# Mutations in a nanobody designed against RNA 2'-phosphotransferase

Target, RNA 2'-phosphotransferase from Aeromonas veronii: MPPIALYHSTSPELARIILKDGLLPMGRQYVHLSIDIDTAIQVGRRKSNKPVLLQIETDGAMKNGTIFYRGNDIVWLANHISSEFIASHVQE

Starting nanobody, numbered sequentially along the chain: EVQLVESGGGLVQAGGSLGLSCSASGLTSSILQMGWYRQAPGKQREFVARILEGGDIYYADTVKGRFTISRDNAKNTVYLQMNSLKPEDTAVYYCSSIVLGQPRYWGQGTLVTVSS

Predicted complex (target, then binder):
């Protein structure tokens, strides 16, 4: 069972797409989700000057057909997540 | 604990308008979004509208052009202006919020009845 919330941090451009269209595994890859906010922010800062933090509501997403997989102690994987279950936080 | 209190529900004739409001209190972190869901008798709760922290707004297709969501950040309050109401809009309307690092919160709901 995944935590009640999982996190993803990405560029502002990708976040806007995700908030409109959902979080999709482009190609064959799964979506990688962090178990906590600090982990997500840390990963996002590696790749962007101003990452956007996304919070995923896992219970709602599972009821909507999302399948979550445990990756490791701090990472979960998902096939897809509808934008309805994704919220964003303005960092800074 | 976060509490959401809705108001503005009531009886209105088809074609009419009604405004709902929802105030959040007990906040310990950032509100990532606030929004509205509705549930008609015997049906599943469905999404109506949401407004994100950054200001982006999303509507269900069934209400686009008729409903408008807005907010007052100083009051931690979200509004739903409902115009051109139809009998199929009859439902209990629930306010919802997502707070950073916390599960989704729900209000107790406010009944909107649209008569023909």
């Amino acid at each position: 069972m995944p935590p009640i919330a999982l996190y993803h941090s990405t560029s502002p451009e990708l976040a806007r797409i995700i908030l409109k269209d959902g979080l999709l595994p482009m190609g064959r890859q799964y979506v990688h989700l962090s178990i906590d906010i600090d982990t997500a922010i840390q990963v996002g800062r590696r790749k962007s000057n101003k990452p956007v933090l996304l919070q995923i509501e896992t219970d709602g997403a599972m009821k909507n057909g999302t399948i979550f997989y445990r990756g490791n102690d701090i990472v979960w994987l998902a096939n897809h997540i509808s934008s309805e279950f994704i919220a964003s936080h303005v960092q800074e | 604990e976060v509490q959401l209190v809705e108001s503005g529900g009531g009886l209105v004739q088809a074609g009419g308008s009604l405004g709902l409001s929802c105030s959040a209190s007990g906040l310990t972190s950032s509100i990532l979004q606030m929004g509205w869901y509705r549930q008609a008798p015997g049906k599943q709760r469905e999404f109506v509208a949401r407004i994100l922290e950054g200001g982006d707004i999303y509507y269900a297709d069934t209400v686009k052009g008729r409903f408008t969501i807005s907010r007052d950040n100083a009051k931690n309050t979200v509004y739903l202006q409902m115009n051109s109401l139809k009998p199929e809009d009859t439902a209990v309307y629930y306010c919802s919020s997502i707070v950073l690092g916390q599960p989704r919160y729900w209000g107790q709901g406010t009944l909107v009845t649209v008569s023909s």

All structures, and all judgments of whether a mutation strengthens, weakens or preserves binding, are computed rather than measured.

## 1. I98L/G101P

The I98L/G101P change is predicted to lower affinity sharply relative to the template, the best design so far and here the starting nanobody. In the template's CDR3, I98 rests against target A87 and the G101 backbone hydrogen-bonds to target Q55. The mutant cannot be placed reliably on the target. Proline lacks an amide hydrogen and restricts the backbone, which may disturb that bond, but the two mutations are not separated.

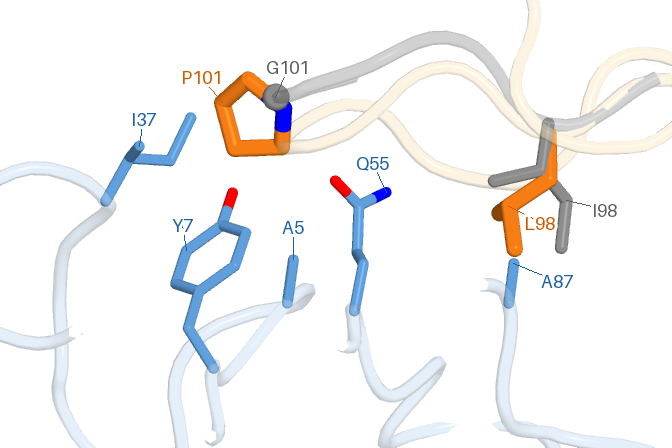
I98L/G101P laid onto the template's pose near target A5, Y7, I37, Q55 and A87, with old side chains gray, new ones orange and target residues blue. The close-ups each come from a single predicted structure, whose polar contacts are dashed; the text goes by what most predictions agree on, which may be fewer bonds.

## 2. E53N

The predicted binding outlook for E53N is negative. E53, in CDR2, lies against target H89 and V90, hydrogen-bonding to H89 and to the V90 backbone. The shorter, neutral asparagine still touches H89 and keeps the backbone bond, but loses the bond to H89 and the packing with V90. A new contact between binder Y58 and target K20 apparently does not compensate.

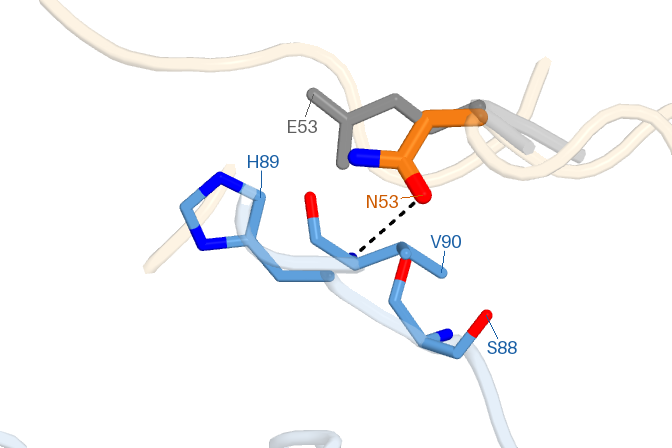
E53N beside target S88, H89 and V90.

## 3. I98L/L100N

We would expect I98L/L100N to bind much more weakly than the template. No dependable complex emerges to show what becomes of the CDR3 contacts of I98 with target A87 and of L100 with target I37 and H89. Polar asparagine may be a poor partner for I37, although I98L, shared with mutant 1, could equally be responsible.

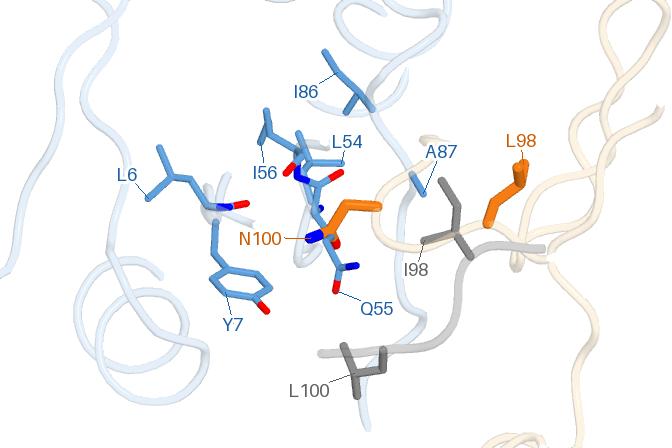
I98L/L100N laid onto the template's pose, with target residues including Y7, Q55, I86 and A87.

## 4. L52Q

The predicted affinity class for L52Q is greatly improved. Leucine at this CDR2 position contacts only L19, in a target helix. Glutamine preserves that contact and adds hydrogen bonds to the backbone of target I86 and S88. Its methylenes can cover a nonpolar surface while its amide satisfies the loop's main chain, a likely source of the gain.

Nearby binder residues also adjust. Q33 trades contact with target A87 for a bond to the I86 backbone, and Y37 settles against target E84. R50 exchanges its bonds to the target S83 and I86 backbone for one to the S83 side chain. This mutant becomes the template.

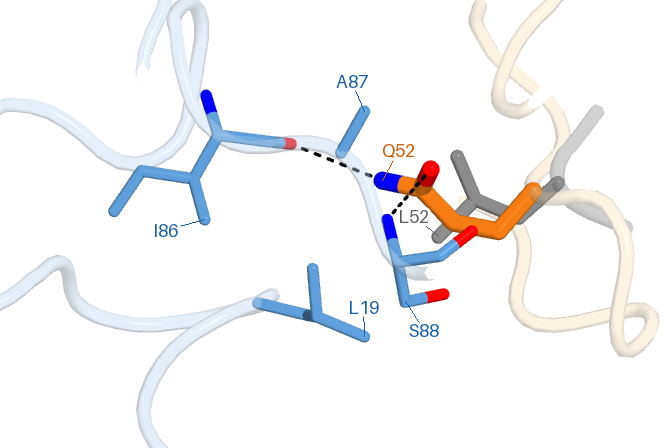
L52Q with target L19, I86, A87 and S88.

## 5. Q52G/D56I/L100N

The Q52G/D56I/L100N change is computed to reduce affinity greatly, and the binding mode becomes uncertain. Glycine removes the side chain that links target L19 to the I86 and S88 backbone. The other mutations replace D56, which also touches L19, and L100, which meets target I37 and H89. Losing Q52 is a plausible cause, though not an isolated one.

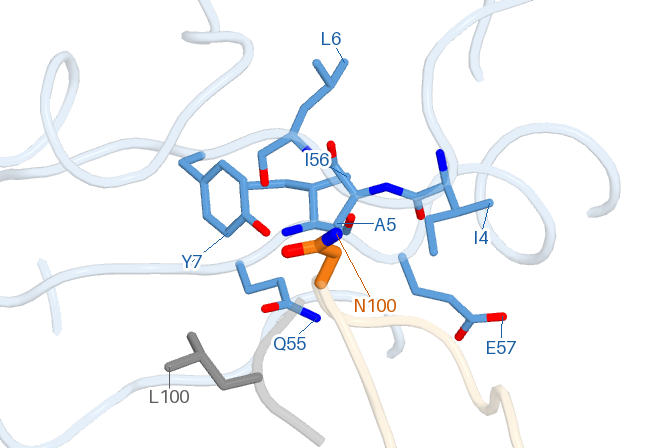
L100N laid onto the template's pose, with target residues including A5, Y7, Q55 and E57.

## 6. I57T/Q102L

For I57T/Q102L, the predicted outlook is strongly negative, with no reliable placement on the target. Binder I57, in CDR2, has no persistent target contact, and Q102, in CDR3, bonds to target Q55 through its backbone, which leucine could also do. The contacts do not explain this result.

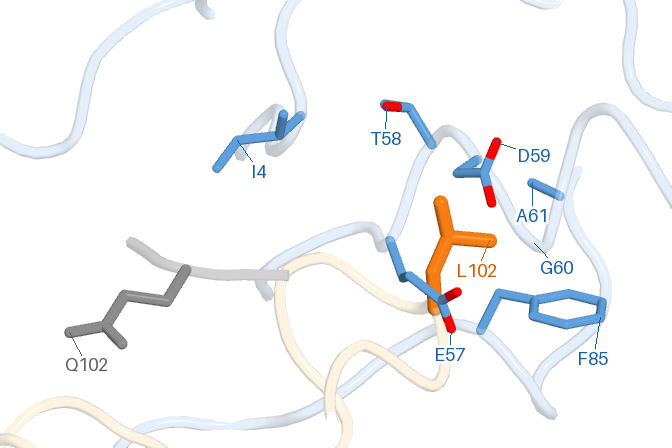
Q102L laid onto the template's pose, with target residues including I4, E57 and F85.

## 7. S30T/R50S/Q102V

Binding of S30T/R50S/Q102V is expected to fall far below the template's, and its position on the target is unresolved. In the template, S30 in CDR1 only grazes target H89, and Q102 bonds to target Q55 through its backbone. R50, in CDR2, hydrogen-bonds to target S83 and the L19 backbone. Serine is probably too short to span those sites, but the other mutations may contribute.

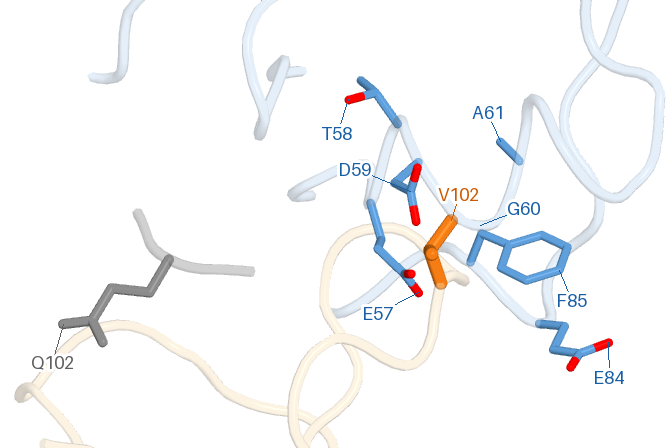
Q102V laid onto the template's pose, with target residues including E57, E84 and F85.

## 8. R50K

Modelled affinity for R50K is severely compromised. Lysine makes a single bond to the target S83 backbone, replacing arginine's bonds to the S83 side chain and L19 backbone. Binder Y37 loses its bond to target E84, and Q52 loses both its L19 contact and its I86 bond, while Y58 gains contact with L19. Since charge is conserved, the site appears to need arginine's broad guanidinium group, which can bond in several directions at once.

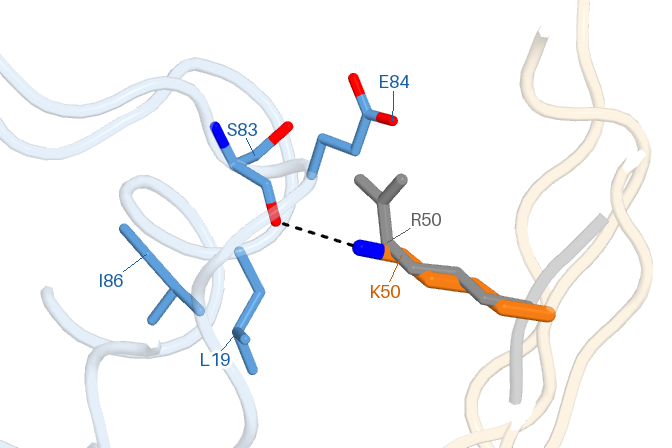
R50K with target L19, S83, E84 and I86.

## 9. Q52L/E53R

The Q52L/E53R change is predicted to weaken binding greatly, leaving no trustworthy model of the complex. Leucine cannot make the bonds from Q52 to the target I86 and S88 backbone, and its cost is already suggested by mutant 4. Arginine also puts a long cation where E53 bonds to target H89 and V90, with an effect that cannot be separated here.

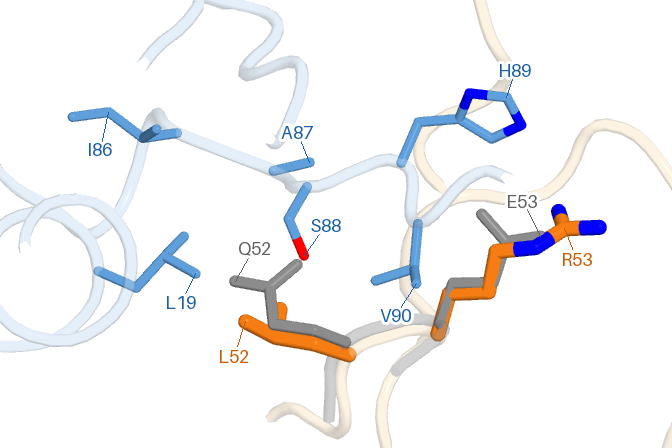
Q52L/E53R with target L19 and I86 through V90.

## 10. Q33S/D56V/L100T

The computed outlook for Q33S/D56V/L100T is strongly unfavorable, and no convincing bound arrangement is found. Three contacting side chains change: Q33 in CDR1 bonds to the target I86 backbone, D56 touches target L19, and L100 meets target I37 and H89. Serine and threonine may lack the reach of the residues they replace, but no single mutation can be blamed.

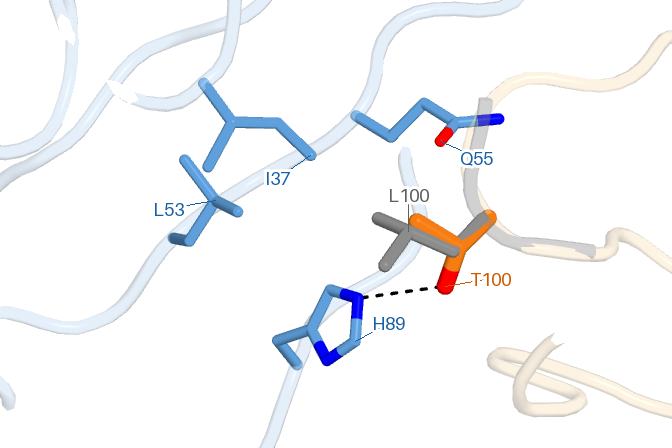
L100T with target I37, L53, Q55 and H89.

## 11. D56L/V99P/P103G

For D56L/V99P/P103G, we would expect stronger binding than the template's. In CDR2, L56 contacts target L19 as aspartate did, but offers it a better-matched nonpolar surface. In CDR3, P99 retains the backbone bond to target Q55, while G103 only brushes target I4, against which proline had rested. No new contact appears, and the gain belongs to the set as a whole. All three mutations enter the template.

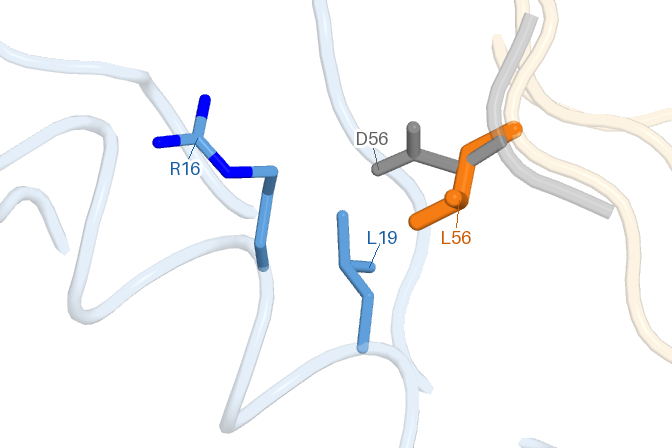
D56L with target R16 and L19.

## 12. Y58F

The predicted affinity class for Y58F is essentially unaltered. Tyrosine and phenylalanine at this CDR2 position both make only marginal contact with target K20, suggesting that the hydroxyl contributes little. The template keeps Y58.

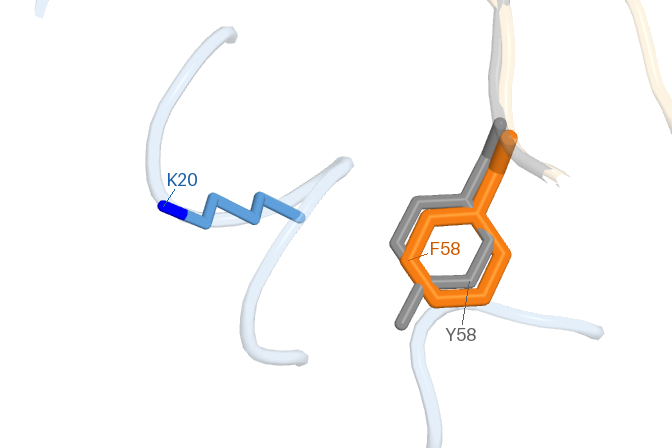
Y58F beside target K20.

## 13. E53D/R104S

The E53D/R104S change markedly decreases computed affinity. D53 keeps the bonds to target H89 and the V90 backbone but no longer lies against V90. In CDR3, R104 forms a salt bridge with target E57 and bonds to the target E84 backbone, whereas serine offers just one hydrogen bond to E57. Binder Y37 also loses its hold on E84, and Q52 its bond to target I86. The missing salt bridge is a plausible, though unisolated, cause.

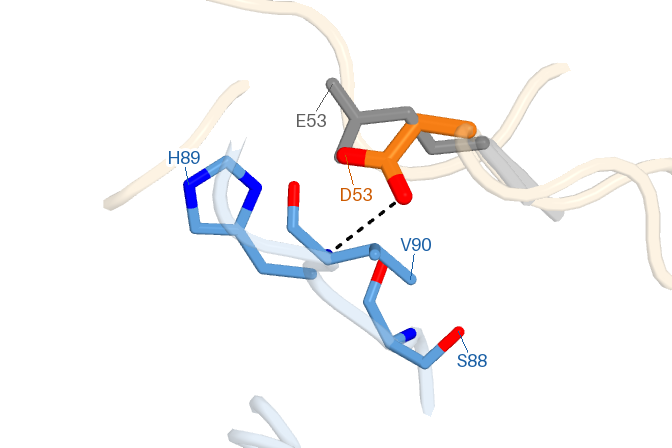
E53D with target S88, H89 and V90.

## 14. Y58S

The modelled outlook for Y58S is neutral. A faint contact with target K20 gives way to an equally faint one with target L19. Together with Y58F, this suggests that the ring is dispensable at the edge of the interface. The template is unchanged.

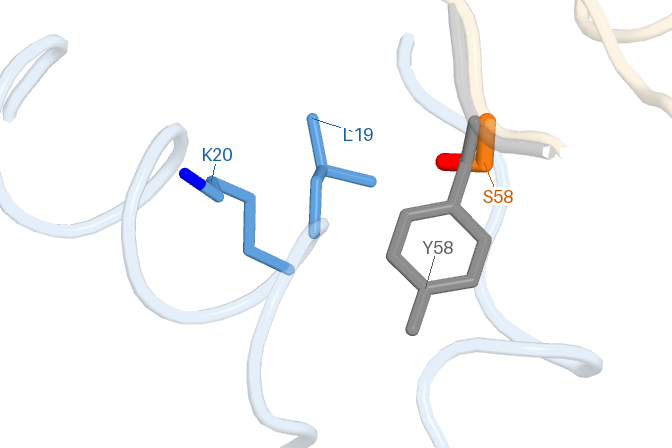
Y58S beside target L19 and K20.

## 15. E53S/G103F

We would expect E53S/G103F to bind less well than the template. S53 bonds to the backbone of target S88 and V90, but lacks glutamate's bond to H89 and its packing with V90. F103 makes fuller contact with target I4, while binder Y37 and L100 lose packing with target E84 and H89, respectively. The bulky ring may shift CDR3, although either mutation could be responsible.

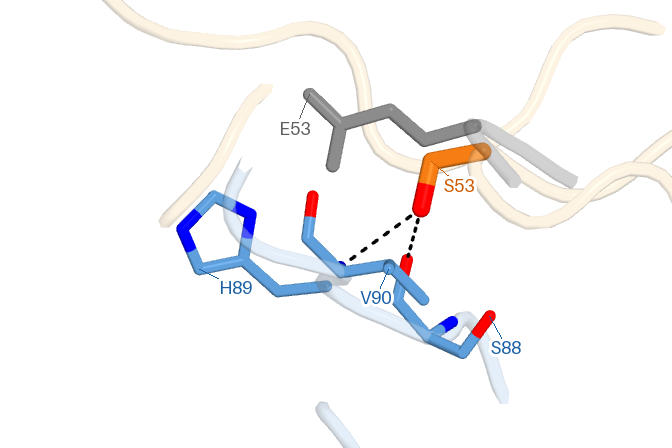
E53S, as modelled alongside G103F, with target S88, H89 and V90.

## 16. E53S/Q102L

Predicted affinity for E53S/Q102L is improved. Here S53 bonds to target H89 and gives up the contacts with V90, while L102 keeps the backbone bond to target Q55. Binder S30 gains a bond to H89, G54 forms a main-chain bond with target E92, and L56 comes to rest against E92. L100 loses its H89 contact.

The smaller serine may let CDR2 approach the end of the target chain. However, each mutation has also appeared in a less favorable combination (mutants 6 and 15), so the benefit seems to depend on context. The pair is carried into the template.

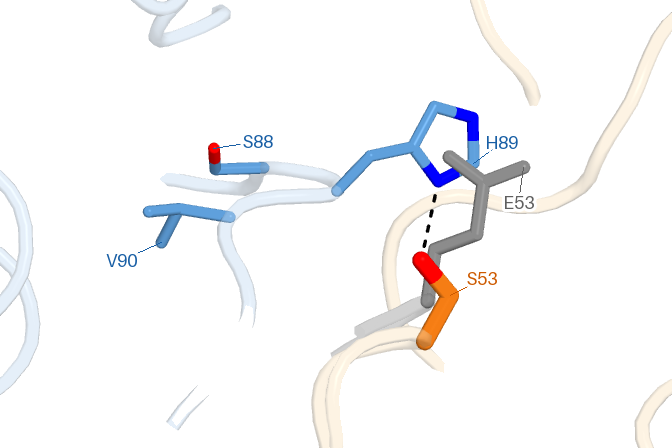
E53S, as modelled alongside Q102L, with target S88, H89 and V90.

## 17. L32A/R104V

The L32A/R104V change is predicted to cause a large loss of affinity. L32, in CDR1, fits among target Q55, A87, S88 and H89, whereas alanine only skims the last three. V104 touches target E57 but loses the salt bridge and the bond to the E84 backbone. Binder Q33 and S53 lose their bonds to target I86 and H89, despite some new contacts with A87 and S88. Both lost packing and lost charge pairing probably contribute.

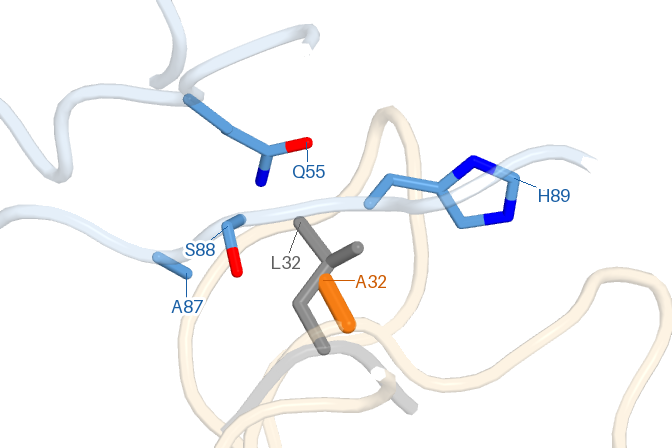
L32A with target Q55, A87, S88 and H89.

## 18. Q52L/L56D/L102Q

For Q52L/L56D/L102Q, which restores three starting residues, the predicted outlook is strongly negative. L52 touches target L19 but cannot bond to the I86 and S88 backbone. D56 has no lasting contact where leucine met target R16, L19 and E92, and may be repelled by E92. Q102 retains the backbone bond to target Q55. Binder S30 and Q33 lose their bonds, although R50 and S53 gain bonds to the target backbone. The loss agrees with mutant 4, but is not attributable to position 52 alone.

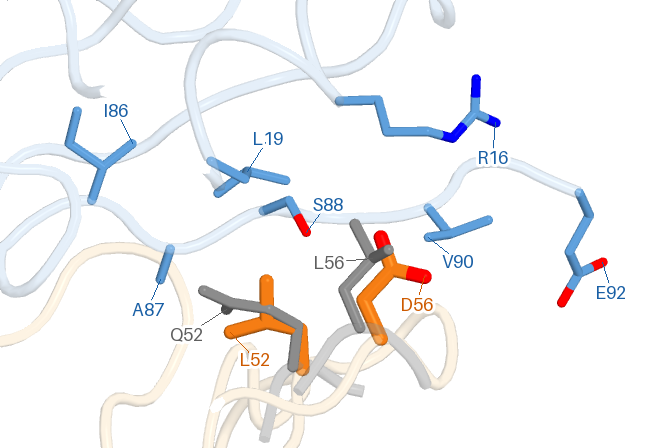
Q52L/L56D with target residues including R16, L19, I86, S88 and E92.

## 19. S30G/L32I/G55R

Binding of S30G/L32I/G55R is expected to be far weaker than the template's. G30 loses the bond to target H89, and I32 keeps leucine's contacts except that with target S88. R55, in CDR2, finds no steady partner where glycine grazed target E92. Binder Q52 loses its bond to target I86, and Y37 and R50 lose packing, despite new contacts with target A87 and S88. CDR1 and CDR2 may sit less well on the target loop, but the individual effects are unresolved.

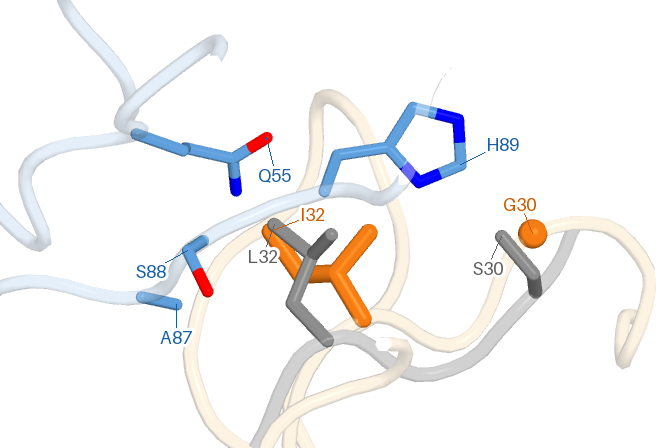
S30G/L32I with target Q55, A87, S88 and H89.

## Final design and interface preferences

The best design is mutant 16, which carries L52Q/E53S/D56L/V99P/Q102L/P103G. It has a confidently modelled interface and is predicted to bind far better than the starting nanobody.

Final sequence: EVQLVESGGGLVQAGGSLGLSCSASGLTSSILQMGWYRQAPGKQREFVARIQSGGLIYYADTVKGRFTISRDNAKNTVYLQMNSLKPEDTAVYYCSSIPLGLGRYWGQGTLVTVSS

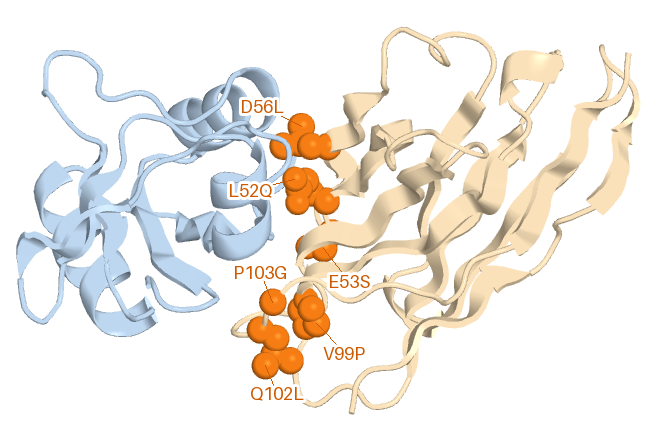
The final complex, with the target pale blue, the binder pale orange and side chains that differ from the start shown as orange spheres.

The predictions favor a binder that hydrogen-bonds along the target's S83–E92 loop while covering L19. Single mutations give the clearest support to glutamine at binder position 52, which reaches the loop backbone, and arginine at 50, which lysine does not replace. Binder Q33 and framework Y37 extend this network to target I86 and E84, and S30 and S53 bond to target H89. Position 53 depends on context: asparagine is disfavored relative to glutamate, and serine is favored only in combination with L102.

Evidence from combined mutations favors leucine at binder positions 32, 56 and 100, against target A87–H89, L19 and I37, respectively, and arginine at 104, opposite target E57. Binder positions 99, 101 and 102 hold target Q55 through their backbone, and 99 and 102 accommodate nonpolar side chains. Position 58 tolerates both phenylalanine and serine.

The predictions disfavor removing the amide at 52 or the guanidinium at 50. With less certainty, they also argue against shrinking L32, replacing R104, placing small polar residues at 100, and introducing leucine at 98 or proline at 101.